Side-chain variants of a nanobody against isopentenyl-diphosphate Delta-isomerase

Target, the isomerase from Micromonosporaceae: MSDREGHLVELVDEAGQAHGETTVAAAHRPPGQLHRAFSVMLVAPDGQVLLQRRAAVKTRFPLRWANSCCGHPLPGESLAEAANRRLREELGAGPVELTEMGIHLYYAEDPTTGRVEFEYDHVLRGDFLPGAPLRPDPAEVAELRWVEPTALEADLDADPRAYAPWLRGVVGRLLRPGGPDARPAAVTVPPATPPAGGVGAVAGTPADPGPAGPDVAAVPSGAPADEAPERSGGR

Starting nanobody (VHH): QLQLVESGGGLVQAGGSLRLSCTASGSPYFMGWFRQGPGKEREFVAVIFQLLGITYYVDSVKGRFTISRDNAKNTLYLQMNSLKSEDTAVYYCAAMRSFRSLETYWGKGTRVTVSS

The site on the target includes an acidic loop at Asp13 and Glu14, a loop around Pro31, and a largely nonpolar strand surface formed by Leu105, Tyr106, Tyr107 and Phe118. Residues are numbered sequentially along each chain, not by an antibody scheme. All structures and binding effects are computed, with no experimental measurements behind them. Each candidate is compared with its parent, the best design up to that point.

The first candidate has glutamate in place of the binder's Gln50, asparagine in place of Leu51 and tyrosine in place of Arg100. We expect it to bind far more weakly than the parent. In the parent, Gln50 and Leu51 make backbone hydrogen bonds to target Glu14, and Arg100 forms a salt bridge with target Asp13. The variant has no reliable pose, but removing a positive charge and adding a negative one beside an acidic loop is a plausible cause.

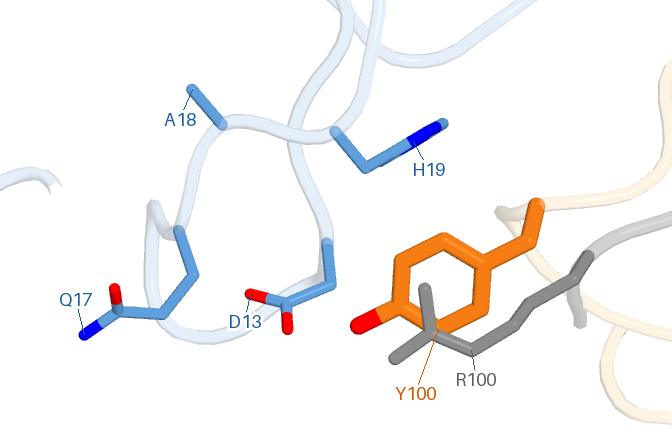
Tyrosine in place of Arg100, with the old side chain gray, the new one orange, and target Asp13, Gln17, Ala18 and His19 blue. Dashes in these pictures mark polar contacts in a single prediction; the discussion ignores those that don't recur across predictions.

With isoleucine in place of Leu51 and threonine in place of Leu102, predicted association is strongly favored over the parent. Ile51 keeps the backbone hydrogen bond and packing with target Glu14, while Thr102, like the leucine, only grazes target Leu11 and Gln33. The pose shifts, giving binder Leu52 its own backbone hydrogen bond to Glu14 as some packing is lost elsewhere. A better fit to the acidic loop may explain the gain, though neither edit can be credited alone. Both are carried forward.

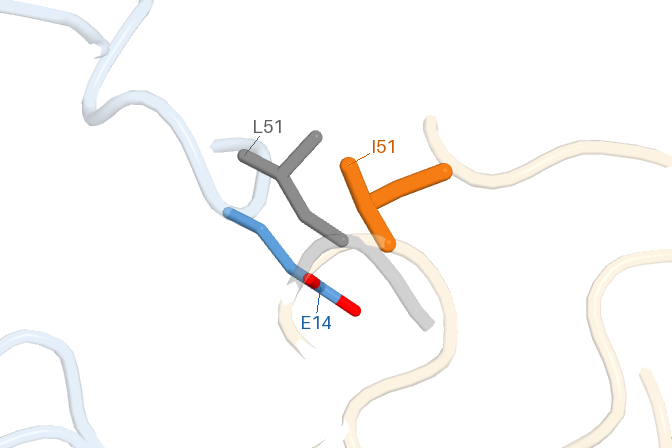
Isoleucine in place of Leu51 beside target Glu14, with the old binder overlaid on the new pose.

Phenylalanine in place of Ile54, together with tryptophan in place of Thr104, is predicted to be highly unfavorable for binding. Phe54 still lies against target Leu105, and Trp104 retains contact with target Pro31 while adding a hydrogen bond to the backbone of Gly32. These contacts do not explain the loss. The binder adopts a different pose, perhaps to accommodate the larger side chains, and the parent is retained.

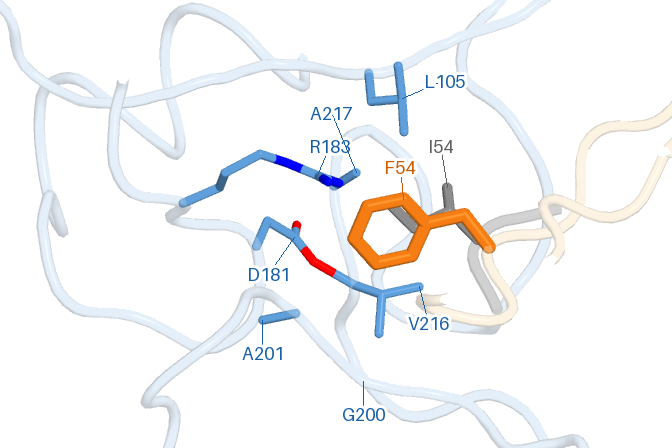
Phenylalanine in place of Ile54, with target residues including Leu105 and Arg183 and the old binder overlaid on the new pose.

For the candidate with valine in place of Phe99, glutamine in place of Thr102 and histidine in place of Thr104, we expect stronger binding than the parent's. Val99 touches target Asp13, as the phenylalanine does. In a shifted pose, Gln102 rests on target Leu11 and makes a backbone hydrogen bond with Gln33, while binder His104 stays on target Pro31 and bonds to the backbone of Gly32. The longer polar residues may fit this loop better, although Trp104 makes the same Gly32 bond in a much poorer candidate. All three edits pass into the new parent.

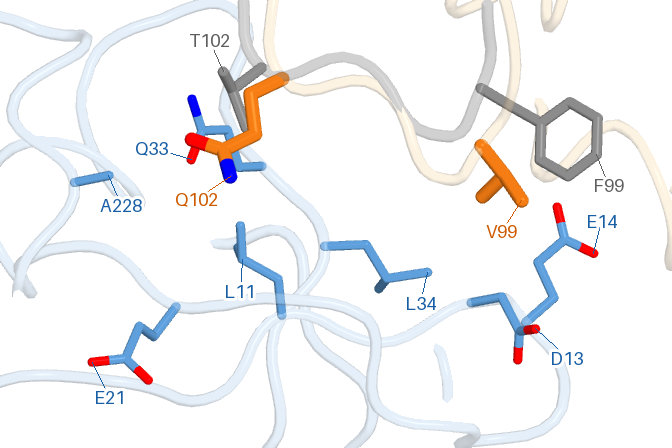
Glutamine in place of Thr102 and valine in place of Phe99, with target residues including Leu11, Asp13 and Gln33.

With phenylalanine in place of Tyr29 and tryptophan in place of Tyr56, modelled association is strongly disfavored relative to the parent. Tyr29 hydrogen-bonds to target Glu14 and Tyr56 to the backbone of target Leu105. Phe29 has no lasting contact, and Trp56 lies against target His104, Tyr106 and Tyr107 without the bond, which suggests that one or both hydroxyl groups matter. The pose also shifts, breaking the salt bridge from binder Asp59 to target Arg161 and the bond from binder Gln102 to target Gln33.

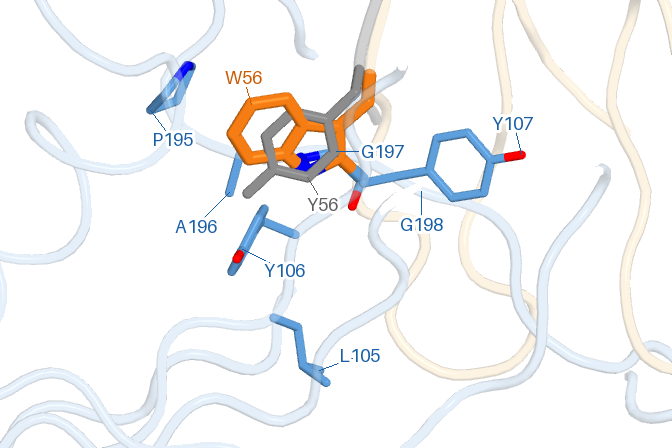
Tryptophan in place of Tyr56, with target residues including Leu105, Tyr106 and Tyr107 and the old binder overlaid on the new pose.

Combining tyrosine in place of Phe49, isoleucine in place of Thr55 and leucine in place of Gln102 is computed to be very unfavorable for binding. In the parent, Phe49 sits among target Glu14, Leu105, Tyr106 and Phe118, Gln102 engages target Leu11 and Gln33, and Thr55 has no consistent partner. The variant cannot be placed with confidence. An added hydroxyl may be hard to accommodate in the mostly nonpolar surroundings of position 49, but its effect is not isolated.

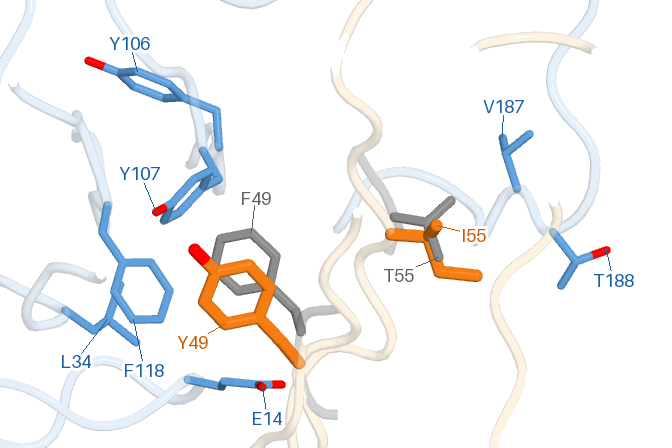
Tyrosine in place of Phe49 and isoleucine in place of Thr55, overlaid on the parent's pose, with target residues including Glu14, Tyr106 and Phe118.

The next candidate has tryptophan in place of Met31, arginine in place of Gln50 and asparagine in place of Gln102. Its expected binding is far weaker than the parent's, and no dependable pose emerges. The parent's flexible Met31 fits against target Pro31 and Phe118, where a rigid indole may be too bulky. Asparagine may also fall short of target Leu11. Any attraction between Arg50 and the target's acidic loop appears insufficient to compensate.

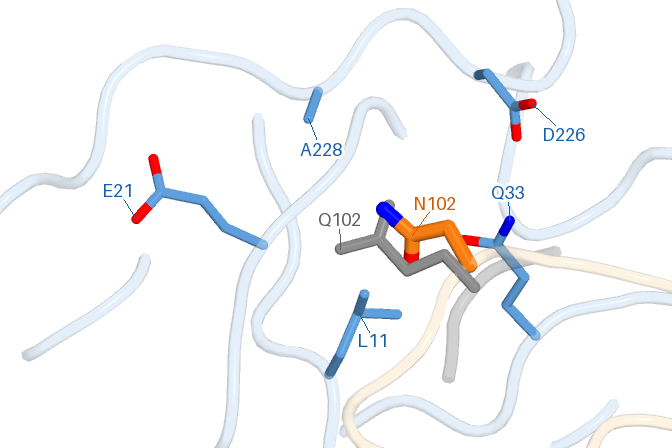
Asparagine in place of Gln102, overlaid on the parent's pose, with target residues including Leu11, Glu21 and Gln33.

For the binder carrying leucine in place of Gln102 and isoleucine in place of His104, predicted association is heavily disfavored relative to the parent. Packing against target Leu11 and Pro31 survives, but the pose shifts and the hydrogen bonds to target Gln33 and Gly32 disappear. Nonpolar contact alone therefore seems a poor match for this loop, which offers polar groups to pair with.

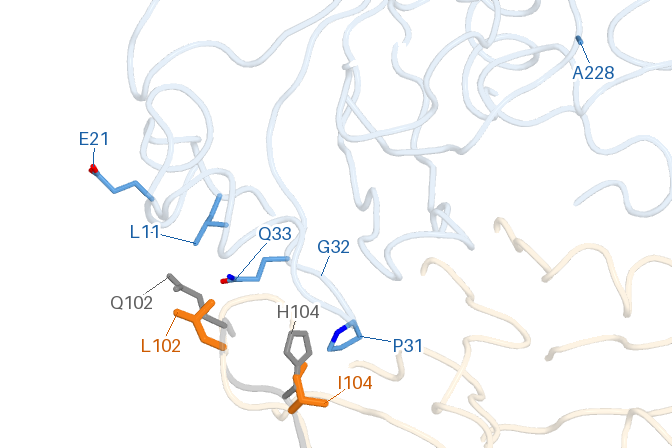
Leucine in place of Gln102 and isoleucine in place of His104, with target residues including Leu11, Pro31, Gly32 and Gln33.

Arginine in place of Phe49, tyrosine in place of Arg100 and phenylalanine in place of Gln102 are together predicted to be highly unfavorable for binding. With no trustworthy pose, the explanation rests on the parent's contacts. Arg49 would bring a charge against target Leu105, Tyr106 and Phe118, Tyr100 cannot form the salt bridge to target Asp13, and Phe102 would put a bulky ring beside target Gln33. Any of these could contribute.

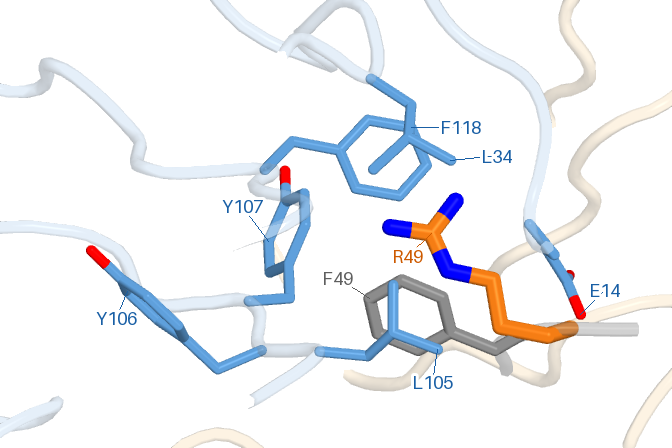
Arginine in place of Phe49, overlaid on the parent's pose, with target residues including Glu14, Leu105, Tyr106 and Phe118.

With phenylalanine in place of Met31 and asparagine in place of Arg100, we expect much weaker binding than the parent's. The binder takes a different pose, in which Phe31 keeps target Pro31 and Phe118 and also reaches Tyr107. Asn100 still touches target His19 but lacks the arginine's backbone hydrogen bond to it and the salt bridge to Asp13. The added aromatic contact apparently does not offset these losses, and the ring may itself help displace the binder.

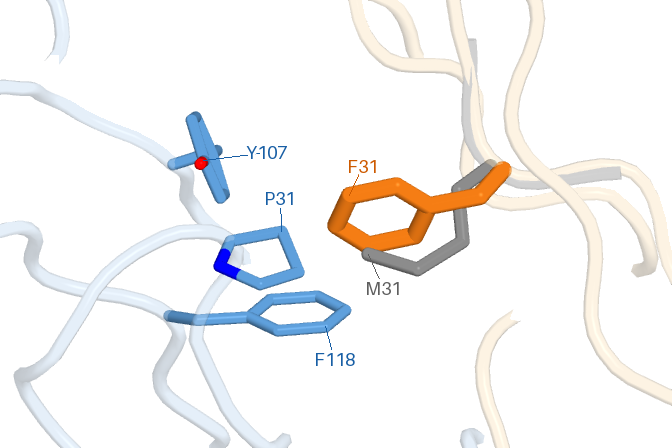
Phenylalanine in place of Met31 beside target Pro31, Tyr107 and Phe118, with the old binder overlaid on the new pose.

When the binder carries tyrosine in place of Phe49, aspartate in place of Ser101 and threonine in place of His104, computed association is strongly disfavored relative to the parent. Its pose is uncertain. Tyr49 again adds a hydroxyl near the target's nonpolar strands, and threonine at 104 lacks the bond to target Gly32 in earlier designs. Ser101 has no stable contact to lose, though a negative charge there may be unwelcome at a site with an acidic loop.

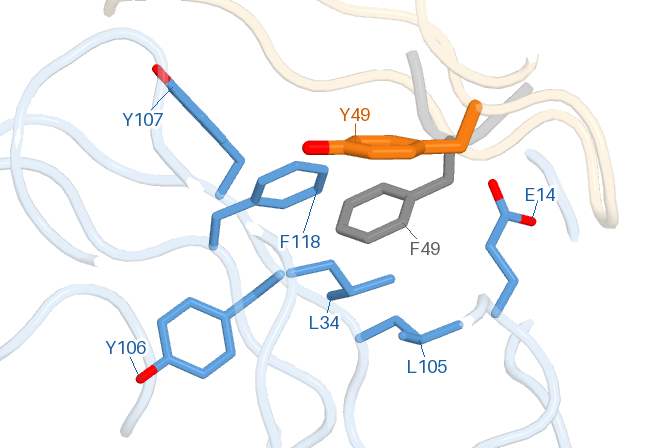
Tyrosine in place of Phe49, overlaid on the parent's pose, with target residues including Leu34, Leu105, Tyr106 and Phe118.

Proline in place of Ile51, paired with arginine in place of Tyr56, is predicted to be very unfavorable for binding, and the complex has no well-defined arrangement. Proline lacks an amide hydrogen and constrains the chain, so it could disrupt the backbone hydrogen bond that Ile51 makes with target Glu14. Arginine is probably a poor substitute for the tyrosine ring lying along target Leu105, Tyr106 and Tyr107.

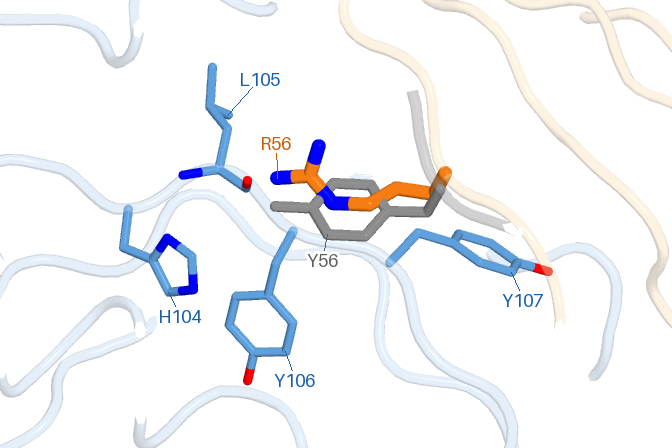
Arginine in place of Tyr56, overlaid on the parent's pose, with target His104, Leu105, Tyr106 and Tyr107.

For the candidate with lysine in place of Phe49, valine in place of Ile51 and histidine in place of Arg100, expected binding is far weaker than the parent's. Its contacts cannot be assigned reliably. Valine is a conservative change beside target Glu14, so the other edits are likelier causes. Lysine trades aromatic packing on the target's strands for a charge, and a mostly neutral histidine is unlikely to sustain the salt bridge with target Asp13.

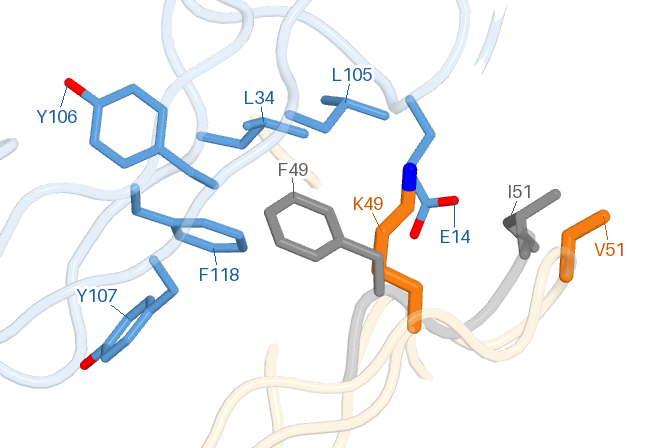
Lysine in place of Phe49 and valine in place of Ile51, overlaid on the parent's pose, with target residues including Glu14, Tyr106 and Phe118.

With tryptophan in place of Leu52 and leucine in place of Tyr56, predicted association is heavily disfavored relative to the parent, and no convincing pose is found. The parent's Leu52 makes a backbone hydrogen bond to target Glu14 and fits against Leu105 and Arg183, a space that tryptophan may crowd. Leucine at 56 has neither the ring nor the hydroxyl with which tyrosine can engage the target's Leu105 strand.

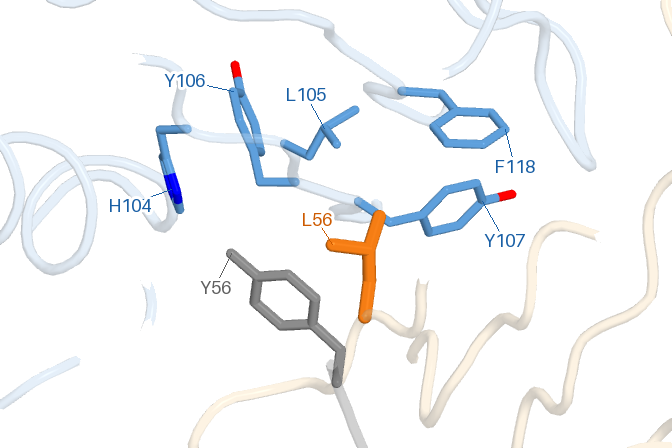
Leucine in place of Tyr56, with target His104, Leu105, Tyr106, Tyr107 and Phe118.

The best design overall is the fourth candidate, which differs from the start by Ile51, Val99, Gln102 and His104. Its interface is modelled with confidence, and its predicted binding is far stronger than that of the starting nanobody.

Final sequence: QLQLVESGGGLVQAGGSLRLSCTASGSPYFMGWFRQGPGKEREFVAVIFQILGITYYVDSVKGRFTISRDNAKNTLYLQMNSLKSEDTAVYYCAAMRSVRSQEHYWGKGTRVTVSS

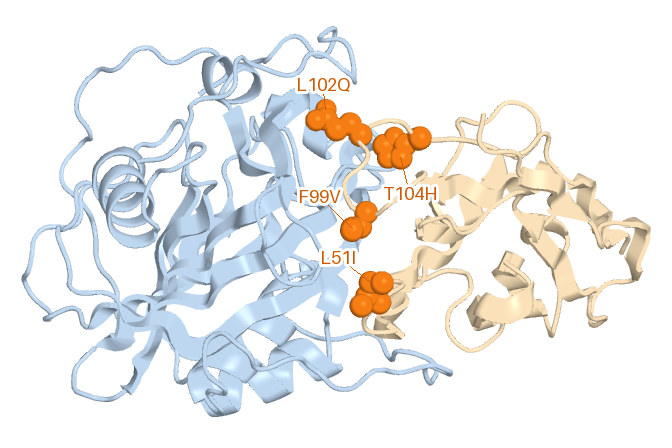
The whole final complex, with the target pale blue, the binder pale orange and the side chains that differ from the start as orange spheres.

At the target's acidic loop, the predictions favor a binder that surrounds Glu14 with hydrogen bonds, from Tyr29 and the backbone of positions 50 to 52, and pairs Asp13 with Arg100. Aliphatic residues at binder positions 51, 52 and 99 suit this arrangement. On the target's strands, they favor a nonpolar ring at binder position 49, tyrosine at 56 and a flexible methionine at 31. Along the target's Pro31 to Gln33 loop, they favor polar residues that both pack and hydrogen-bond, as binder Gln102 and His104 do. Binder Phe34, Phe44, Val47, Asp59 and Trp106 also contact the target but are not varied.

The predictions disfavor candidates that add a charge or hydroxyl at 49, replace Tyr56 or Arg100, put large rings at 31, 52 or 54, or make both 102 and 104 nonpolar. Because every candidate combines edits, these preferences are inferred from groups of changes and remain tentative for any single position.